# Tuning a minibinder against a Mesorhizobium histidine kinase

The site on this Mesorhizobium histidine kinase posed a mixed chemical problem: a helix presented a ridge of hydrophobic side chains, with acidic residues close beside it. A binder had to cover the greasy surface while leaving those carboxylates either solvated or paired.

The target sequence, possibly a single domain of the kinase: MPPLLDGLRILVLEDEFLIAMDVEQLCRDYGAGDVVIARDLAEIDRQSIASQFDAAIVDLMLGGTSTLDFASRLRESGVPFVFASGYSEMDEIRVAFPDVRLVTKPYSGDDLVEAVASACGRGPVV

The starting minibinder: NPITYETVLAELKRDLLAFMRKNGKGPGKITEKDAEALIAKLAKWFRVIVERRIKKKKAEAAAQ

Co-folded model of the target and the binder:
Amino acid sequence: MPPLLDGLRILVLEDEFLIAMDVEQLCRDYGAGDVVIARDLAEIDRQSIASQFDAAIVDLMLGGTSTLDFASRLRESGVPFVFASGYSEMDEIRVAFPDVRLVTKPYSGDDLVEAVASACGRGPVV
Amino acid sequence: NPITYETVLAELKRDLLAFMRKNGKGPGKITEKDAEALIAKLAKWFRVIVERRIKKKKAEAAAQ
């Protein structure tokens, strides 16, 4: 199975340790070259996001704080990303980010990896 | 080592504890009880991870 995330530098916004550990391992298992965990938005240098990362996995809520404003910055910076949620998509998310895939927690590993790869213009090998 | 739920669970607990100490505030303050509390809080997610690791290990063993 080809490593769908080979060489990608991935930012993961997730404040729960177990979930962050799981996501990092999934990304690395599929070839990610670097994985950076940010547990709050203050840990991120927003001026250099596009120079540091090829993709992001963005939890909708980070420690009780919405990540929607940060997601707007990712979009402005041209950094592909996916949303992760503990429940079904919300209408507000679909209106604000119609082209961004939302993956429901807990993920199958394939669903999350495929979503990230798709956001980067990669696809599964047929 | 046998690939069982118990052996993979023990491995995952150790990995989680190490991850928490690496990524948490105040390494050395984080104990096994802290990891156990998190596992209890997120029991369904923990089970999904254990089952995924079992599947991966069995697939790797079969490919050898």

All structures and outcomes here were predicted by computation, and none was checked by experiment.

Initially, binder Leu16, Phe19, Leu38 and Leu42 gathered around target Phe17, Leu18 and Met21, while binder Trp45 reached the target loop around Pro106. Binder Lys41, Arg52 and Lys56 formed salt bridges with target Glu16, Asp22 and Asp29, respectively. Every substitution below was in the binder, and each candidate was built from and compared with the baseline, the best design up to that point.

## Leu16→Phe/Arg52→Lys/Lys56→Asp

The Leu16→Phe/Arg52→Lys/Lys56→Asp candidate ranked far worse and could not be placed reliably on the target. Aspartate would put a negative charge opposite target Asp29, and lysine might not reproduce arginine's bonds to target Asp22 and the Tyr107 backbone. Phenylalanine may also have crowded the ridge.

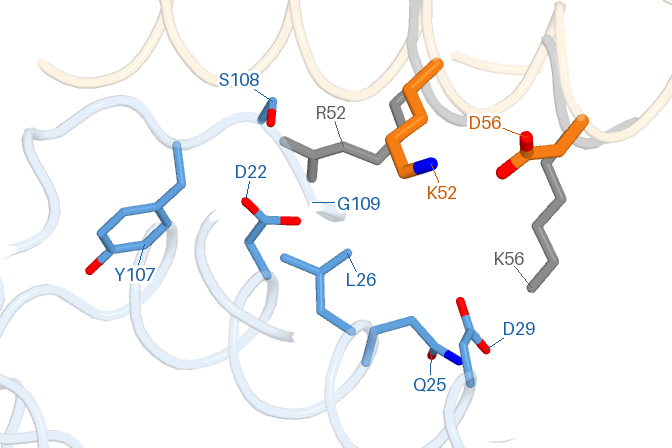
Arg52→Lys/Lys56→Asp overlaid on the baseline pose near target Asp22, Asp29 and Tyr107, with old side chains gray, new ones orange and target residues blue. Each close-up shows one of several predicted models, with close polar atoms joined by dashes; the text goes by what most predictions agree on, which may be fewer bonds.

## Leu16→Glu/Phe19→Tyr/Arg52→Leu

Predicted binding was sharply reduced by Leu16→Glu/Phe19→Tyr/Arg52→Leu. No dependable pose emerged, but the old contacts suggested a double mismatch. A charge and a hydroxyl arrived where the binder's first helix had covered target Phe17 and Met21, while a hydrocarbon replaced the partner of target Asp22.

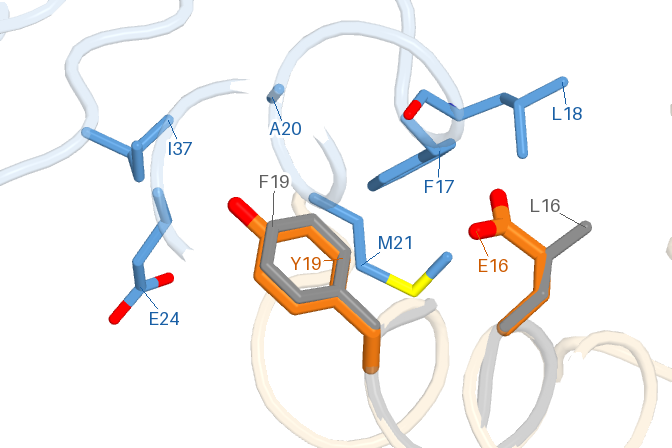
Leu16→Glu/Phe19→Tyr overlaid on the baseline pose beside target Phe17, Leu18 and Met21.

## Phe19→Met/Lys41→His/Arg52→Glu

Phe19→Met/Lys41→His/Arg52→Glu was expected to give a much weaker binder, and its placement was uncertain. Histidine, mostly neutral, would be a poorer partner for target Glu16, and glutamate would probably repel target Asp22. Methionine also removed a ring that had lain across target Phe17, Ala20 and Met21.

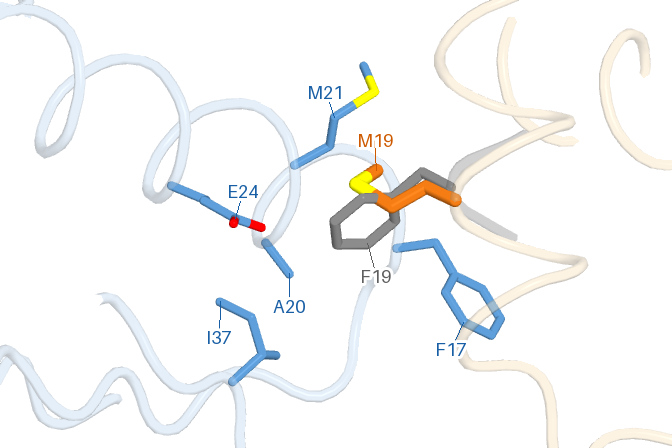
Phe19→Met superimposed on the baseline pose, with target Phe17, Ala20 and Met21.

## Phe46→Tyr/Arg52→Gly/Lys56→Asn

With Phe46→Tyr/Arg52→Gly/Lys56→Asn, the design ranked worse and had no trustworthy pose. The binder's third helix lost the charges that had paired with target Asp22 and Asp29, and glycine may have loosened the helix itself. Tyrosine added polarity where phenylalanine had met target Leu18.

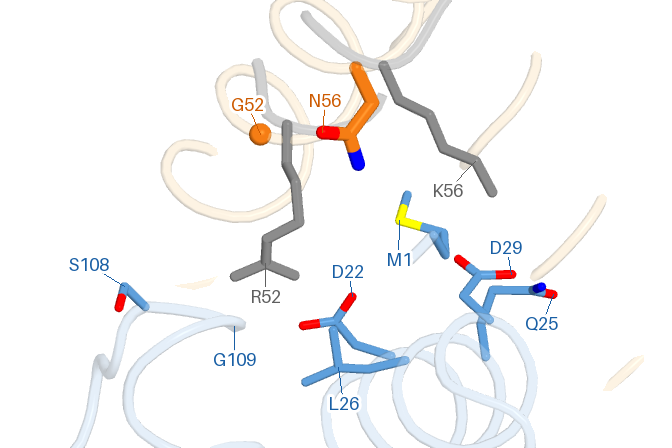
Arg52→Gly/Lys56→Asn near target Asp22, Leu26 and Asp29.

## Phe46→Ala

Phe46→Ala alone ranked far better and became the baseline. The phenylalanine, in the third helix, had rested against target Leu18, which alanine only grazed, so the contacts did not explain the gain. One possibility is that the ring had crowded its neighbours, and removing it let the binder sit more comfortably around the ridge.

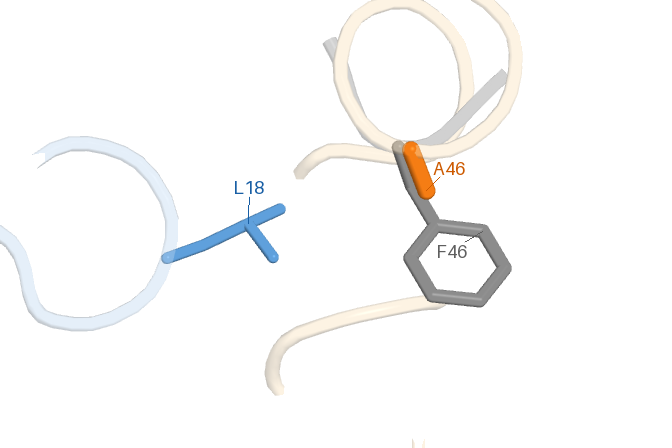
Phe46→Ala beside target Leu18.

## Asn23→Glu/Ile49→Val

Asn23→Glu/Ile49→Val was predicted to be strongly deleterious, leaving the binding mode unresolved. Binder Asn23 had touched target Phe17, and glutamate there would bring negative charge toward an already acidic site. Valine trimmed a side chain that had reached target Leu18 and Asp22. This candidate could not separate the two effects.

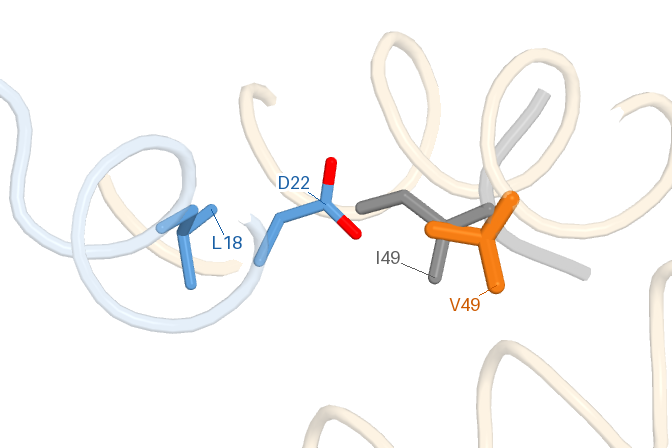
Ile49→Val with target Leu18 and Asp22.

## Leu16→Met/Lys25→Phe

The modelled interface deteriorated with Leu16→Met/Lys25→Phe. Methionine kept leucine's contacts with target Phe17, Leu18 and Met21. In a binder loop, Lys25 had only skimmed target Glu43, whereas phenylalanine lay against target Phe17 and Arg39. Binder Leu42 also gained target Ile19, but binder Leu38 lost target Leu18, so the added contacts may have come at the expense of central packing.

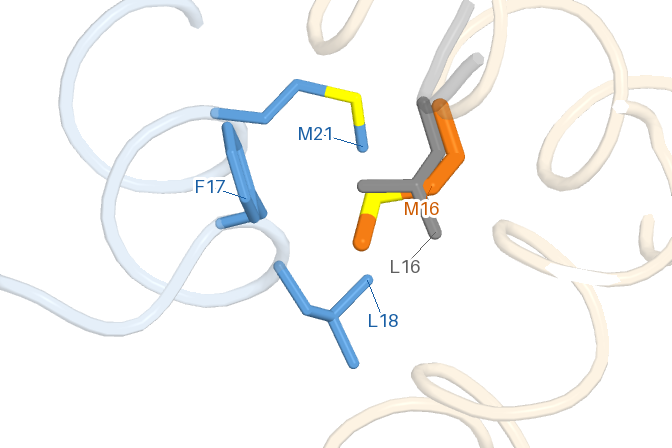
Leu16→Met among target Phe17, Leu18 and Met21.

## Asp15→Glu/Gly24→Ser

Asp15→Glu/Gly24→Ser ranked far worse, with no convincing placement. The original residues had only brushed target Met21 and Phe17, respectively, so lost contacts offered little explanation. Binder Gly24 sat in the loop after the first helix, where it may have allowed a backbone turn less accessible to serine.

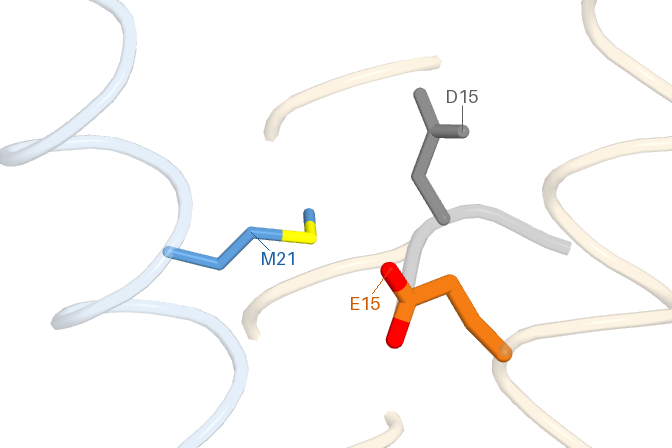
Asp15→Glu overlaid on the baseline pose next to target Met21.

## Leu16→Pro/Phe19→Met/Arg52→Leu

A much weaker binder was expected from Leu16→Pro/Phe19→Met/Arg52→Leu, whose complex could not be modelled reliably. Proline lacks a backbone amide hydrogen and probably disrupted the first helix where it covered the ridge. The candidate also gave up an aromatic neighbour of target Phe17 and the charge facing target Asp22.

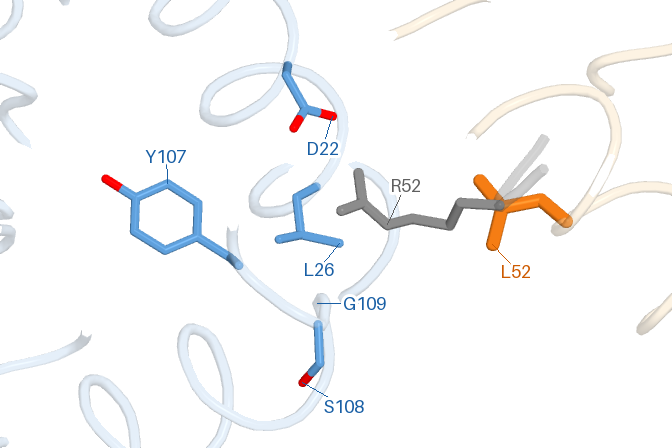
Arg52→Leu superimposed on the baseline pose near target Asp22, Leu26 and Tyr107.

## Leu16→Met/Leu42→Val

Leu16→Met/Leu42→Val greatly reduced predicted binding. Methionine again kept leucine's partners, and binder Leu38 again lost target Leu18. Binder Leu42, between the second and third helices, had spanned target Glu16 and Leu18, but the shorter valine reached only Leu18. That may explain the steeper fall than with the earlier Leu16→Met candidate, although the two also differed at binder position 25.

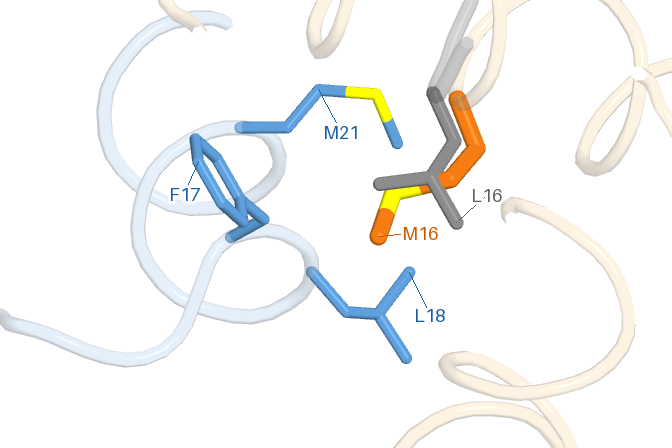
Leu16→Met facing target Phe17, Leu18 and Met21.

## Leu16→Phe/Lys56→Tyr

The Leu16→Phe/Lys56→Tyr pair ranked far worse, and its pose was unreliable. Tyrosine could not replace the salt bridge to target Asp29. Phenylalanine preserved hydrophobicity, but its rigid ring may have fitted poorly into the space leucine occupied among target Phe17, Leu18 and Met21.

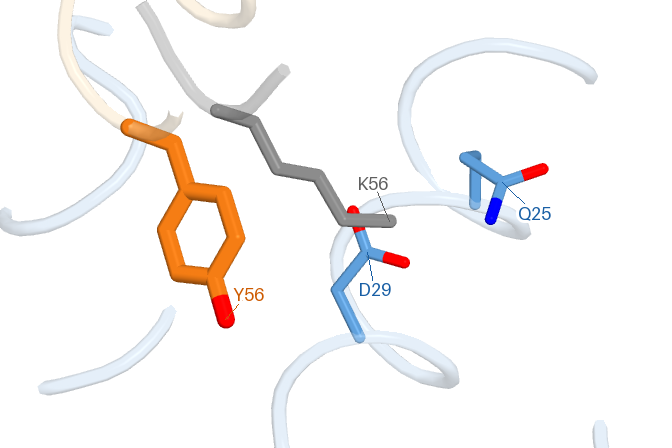
Lys56→Tyr overlaid on the baseline pose beside target Gln25 and Asp29.

## Glu11→Lys/Asn23→Tyr/Ile49→Val

Predicted binding was essentially unchanged by Glu11→Lys/Asn23→Tyr/Ile49→Val, so the baseline stayed. Binder position 11 made no persistent target contact with either charge. Tyrosine leaned on target Ile37 where asparagine had met Phe17, and valine kept target Asp22 but lost Leu18. Tolerance of valine here pointed toward glutamate as the problem in Asn23→Glu/Ile49→Val, though compensation remained possible.

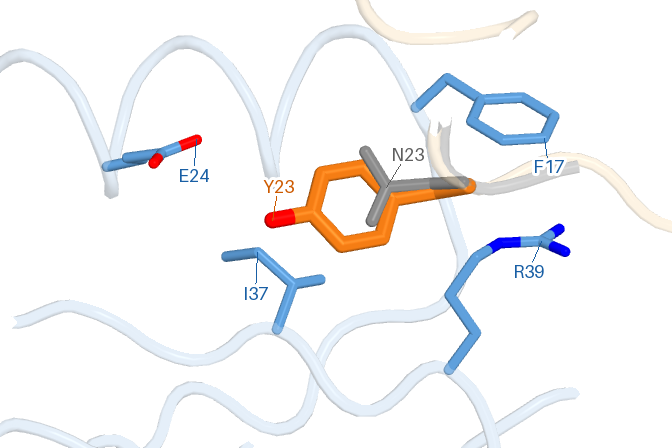
Asn23→Tyr with target Phe17, Glu24, Ile37 and Arg39.

## Leu16→Pro/Leu42→Phe/Arg53→Val

Leu16→Pro/Leu42→Phe/Arg53→Val was predicted to be severely deleterious and gave no credible complex. Proline again threatened the first helix, while phenylalanine may have been too bulky beside target Glu16 and Leu18. Binder Arg53 had hardly reached target Met21, but valine would support the third helix less well.

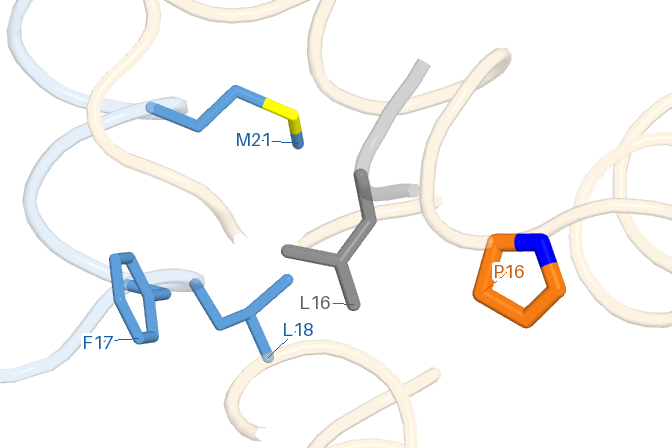
Leu16→Pro superimposed on the baseline pose, with target Phe17, Leu18 and Met21.

## Lys44→Pro/Trp45→Gln

Lys44→Pro/Trp45→Gln ranked better and joined Phe46→Ala in the baseline. Tryptophan had contacted target Leu18, Ile19 and Lys105 through Tyr107 and hydrogen-bonded to Asp22, yet glutamine retained only target Pro106. Proline lightly touched that residue too, whereas lysine had lacked a steady partner. Elsewhere, binder Asp15 settled against target Met21.

Contacts alone did not account for the gain. Proline often suits the start of a helix, where this one sat, and removing tryptophan may have eased crowding, but neither substitution was tried alone.

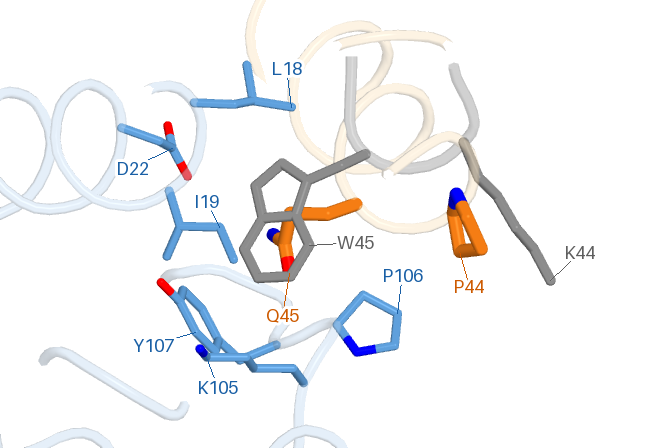
Lys44→Pro/Trp45→Gln near target Ile19, Asp22, Pro106 and Tyr107.

## Asp15→Pro/Arg53→Phe

Predicted binding fell steeply with Asp15→Pro/Arg53→Phe, and no pose could be trusted. Proline replaced a residue now resting on target Met21 and, lying well inside the first helix, probably distorted it. Phenylalanine removed a positive charge near the acidic face, at a position that had made only marginal contact with target Met21.

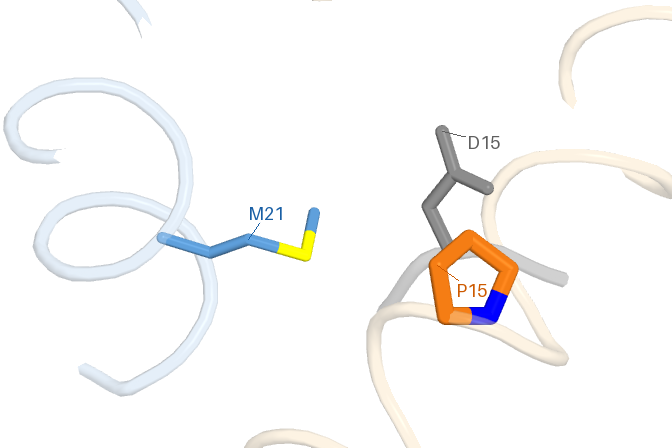
Asp15→Pro beside target Met21.

## Ile30→Tyr/Leu38→Glu/Val48→Met

The modelled interface improved with Ile30→Tyr/Leu38→Glu/Val48→Met, and all three were carried forward. Tyrosine reached target Phe17 from a loop where isoleucine had made no lasting target contact. Methionine kept valine's contact with target Pro106 and extended to Ser108.

Glutamate, in the second helix, still lay against target Phe17 and Leu18 but now also hydrogen-bonded to their backbone. Amides at a helix's start often lack partners and welcome a carboxylate, which may have offset repulsion from nearby target Glu16. The credit could not be assigned to any one substitution.

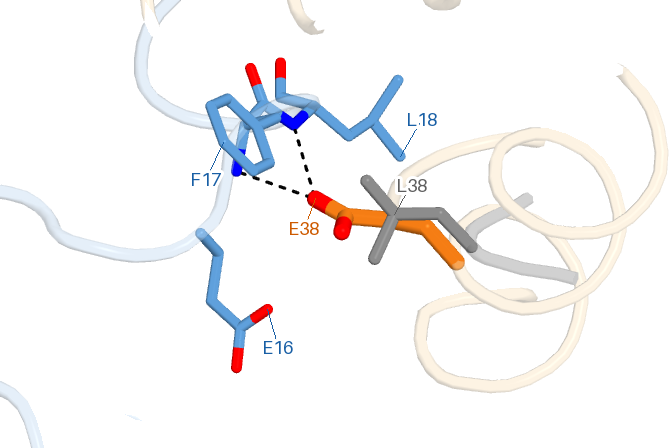
Leu38→Glu with target Glu16, Phe17 and Leu18.

## Gln45→Ser

On its own, Gln45→Ser was expected to make a weaker binder. In this baseline, glutamine contacted target Ile19, Pro106 and Tyr107 and hydrogen-bonded to the Tyr107 backbone; serine scarcely reached Ile19 and Pro106. Binder Pro44 also lost its packing against target Pro106, and binder Met48 and Arg52 lost their links to target Ser108. Glutamine's length apparently helped hold this whole edge against the target loop.

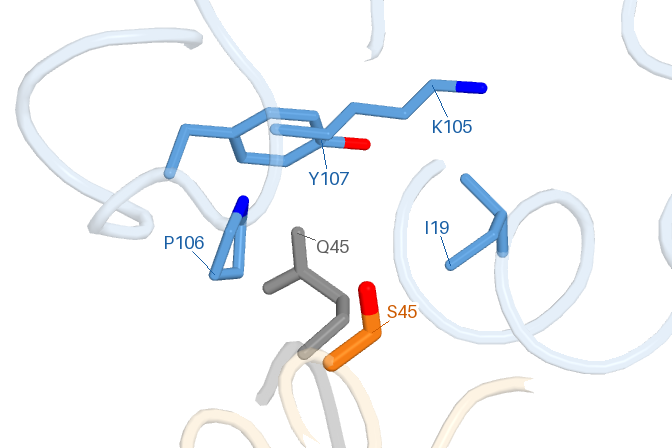
Gln45→Ser near target Ile19, Lys105, Pro106 and Tyr107.

## The best-ranked design

The best design carried Ile30→Tyr/Leu38→Glu/Lys44→Pro/Trp45→Gln/Phe46→Ala/Val48→Met. It ranked far better than the start, with a confidently modelled interface.

Its sequence: NPITYETVLAELKRDLLAFMRKNGKGPGKYTEKDAEAEIAKLAPQARMIVERRIKKKKAEAAAQ

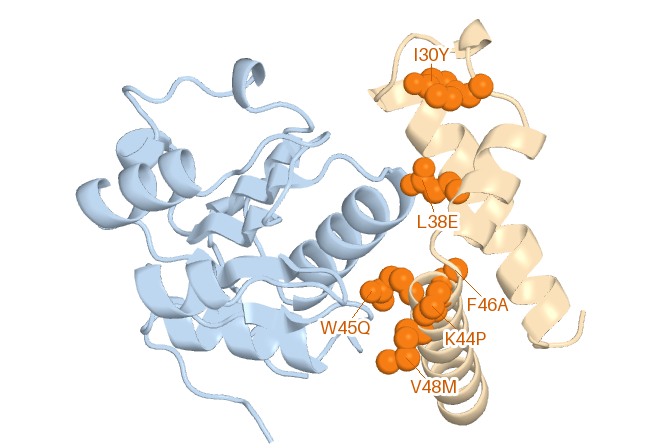
The final complex, with the target pale blue, the binder pale orange and side chains that differ from the start as orange spheres.

## What this target wants from a binder

The predictions favored close hydrophobic cover over target Phe17, Leu18 and Met21, supplied by binder Leu12, Leu16, Phe19, Met20, Tyr30 and Leu42, with Glu38 bonding to the ridge's backbone. Size mattered in both directions: alanine outranked phenylalanine at binder position 46, while glutamine outranked serine at 45, where it met the target's Pro106 loop alongside binder Pro44 and Met48.

The favored designs also kept binder Lys41, Arg52 and Lys56 opposite target Glu16, Asp22 and Asp29. Every candidate that replaced one of these, or binder Leu16, ranked worse, although always with other substitutions present. With the same caveat, the predictions argued against proline inside the binder's first helix and against either shrinking or enlarging its Leu42.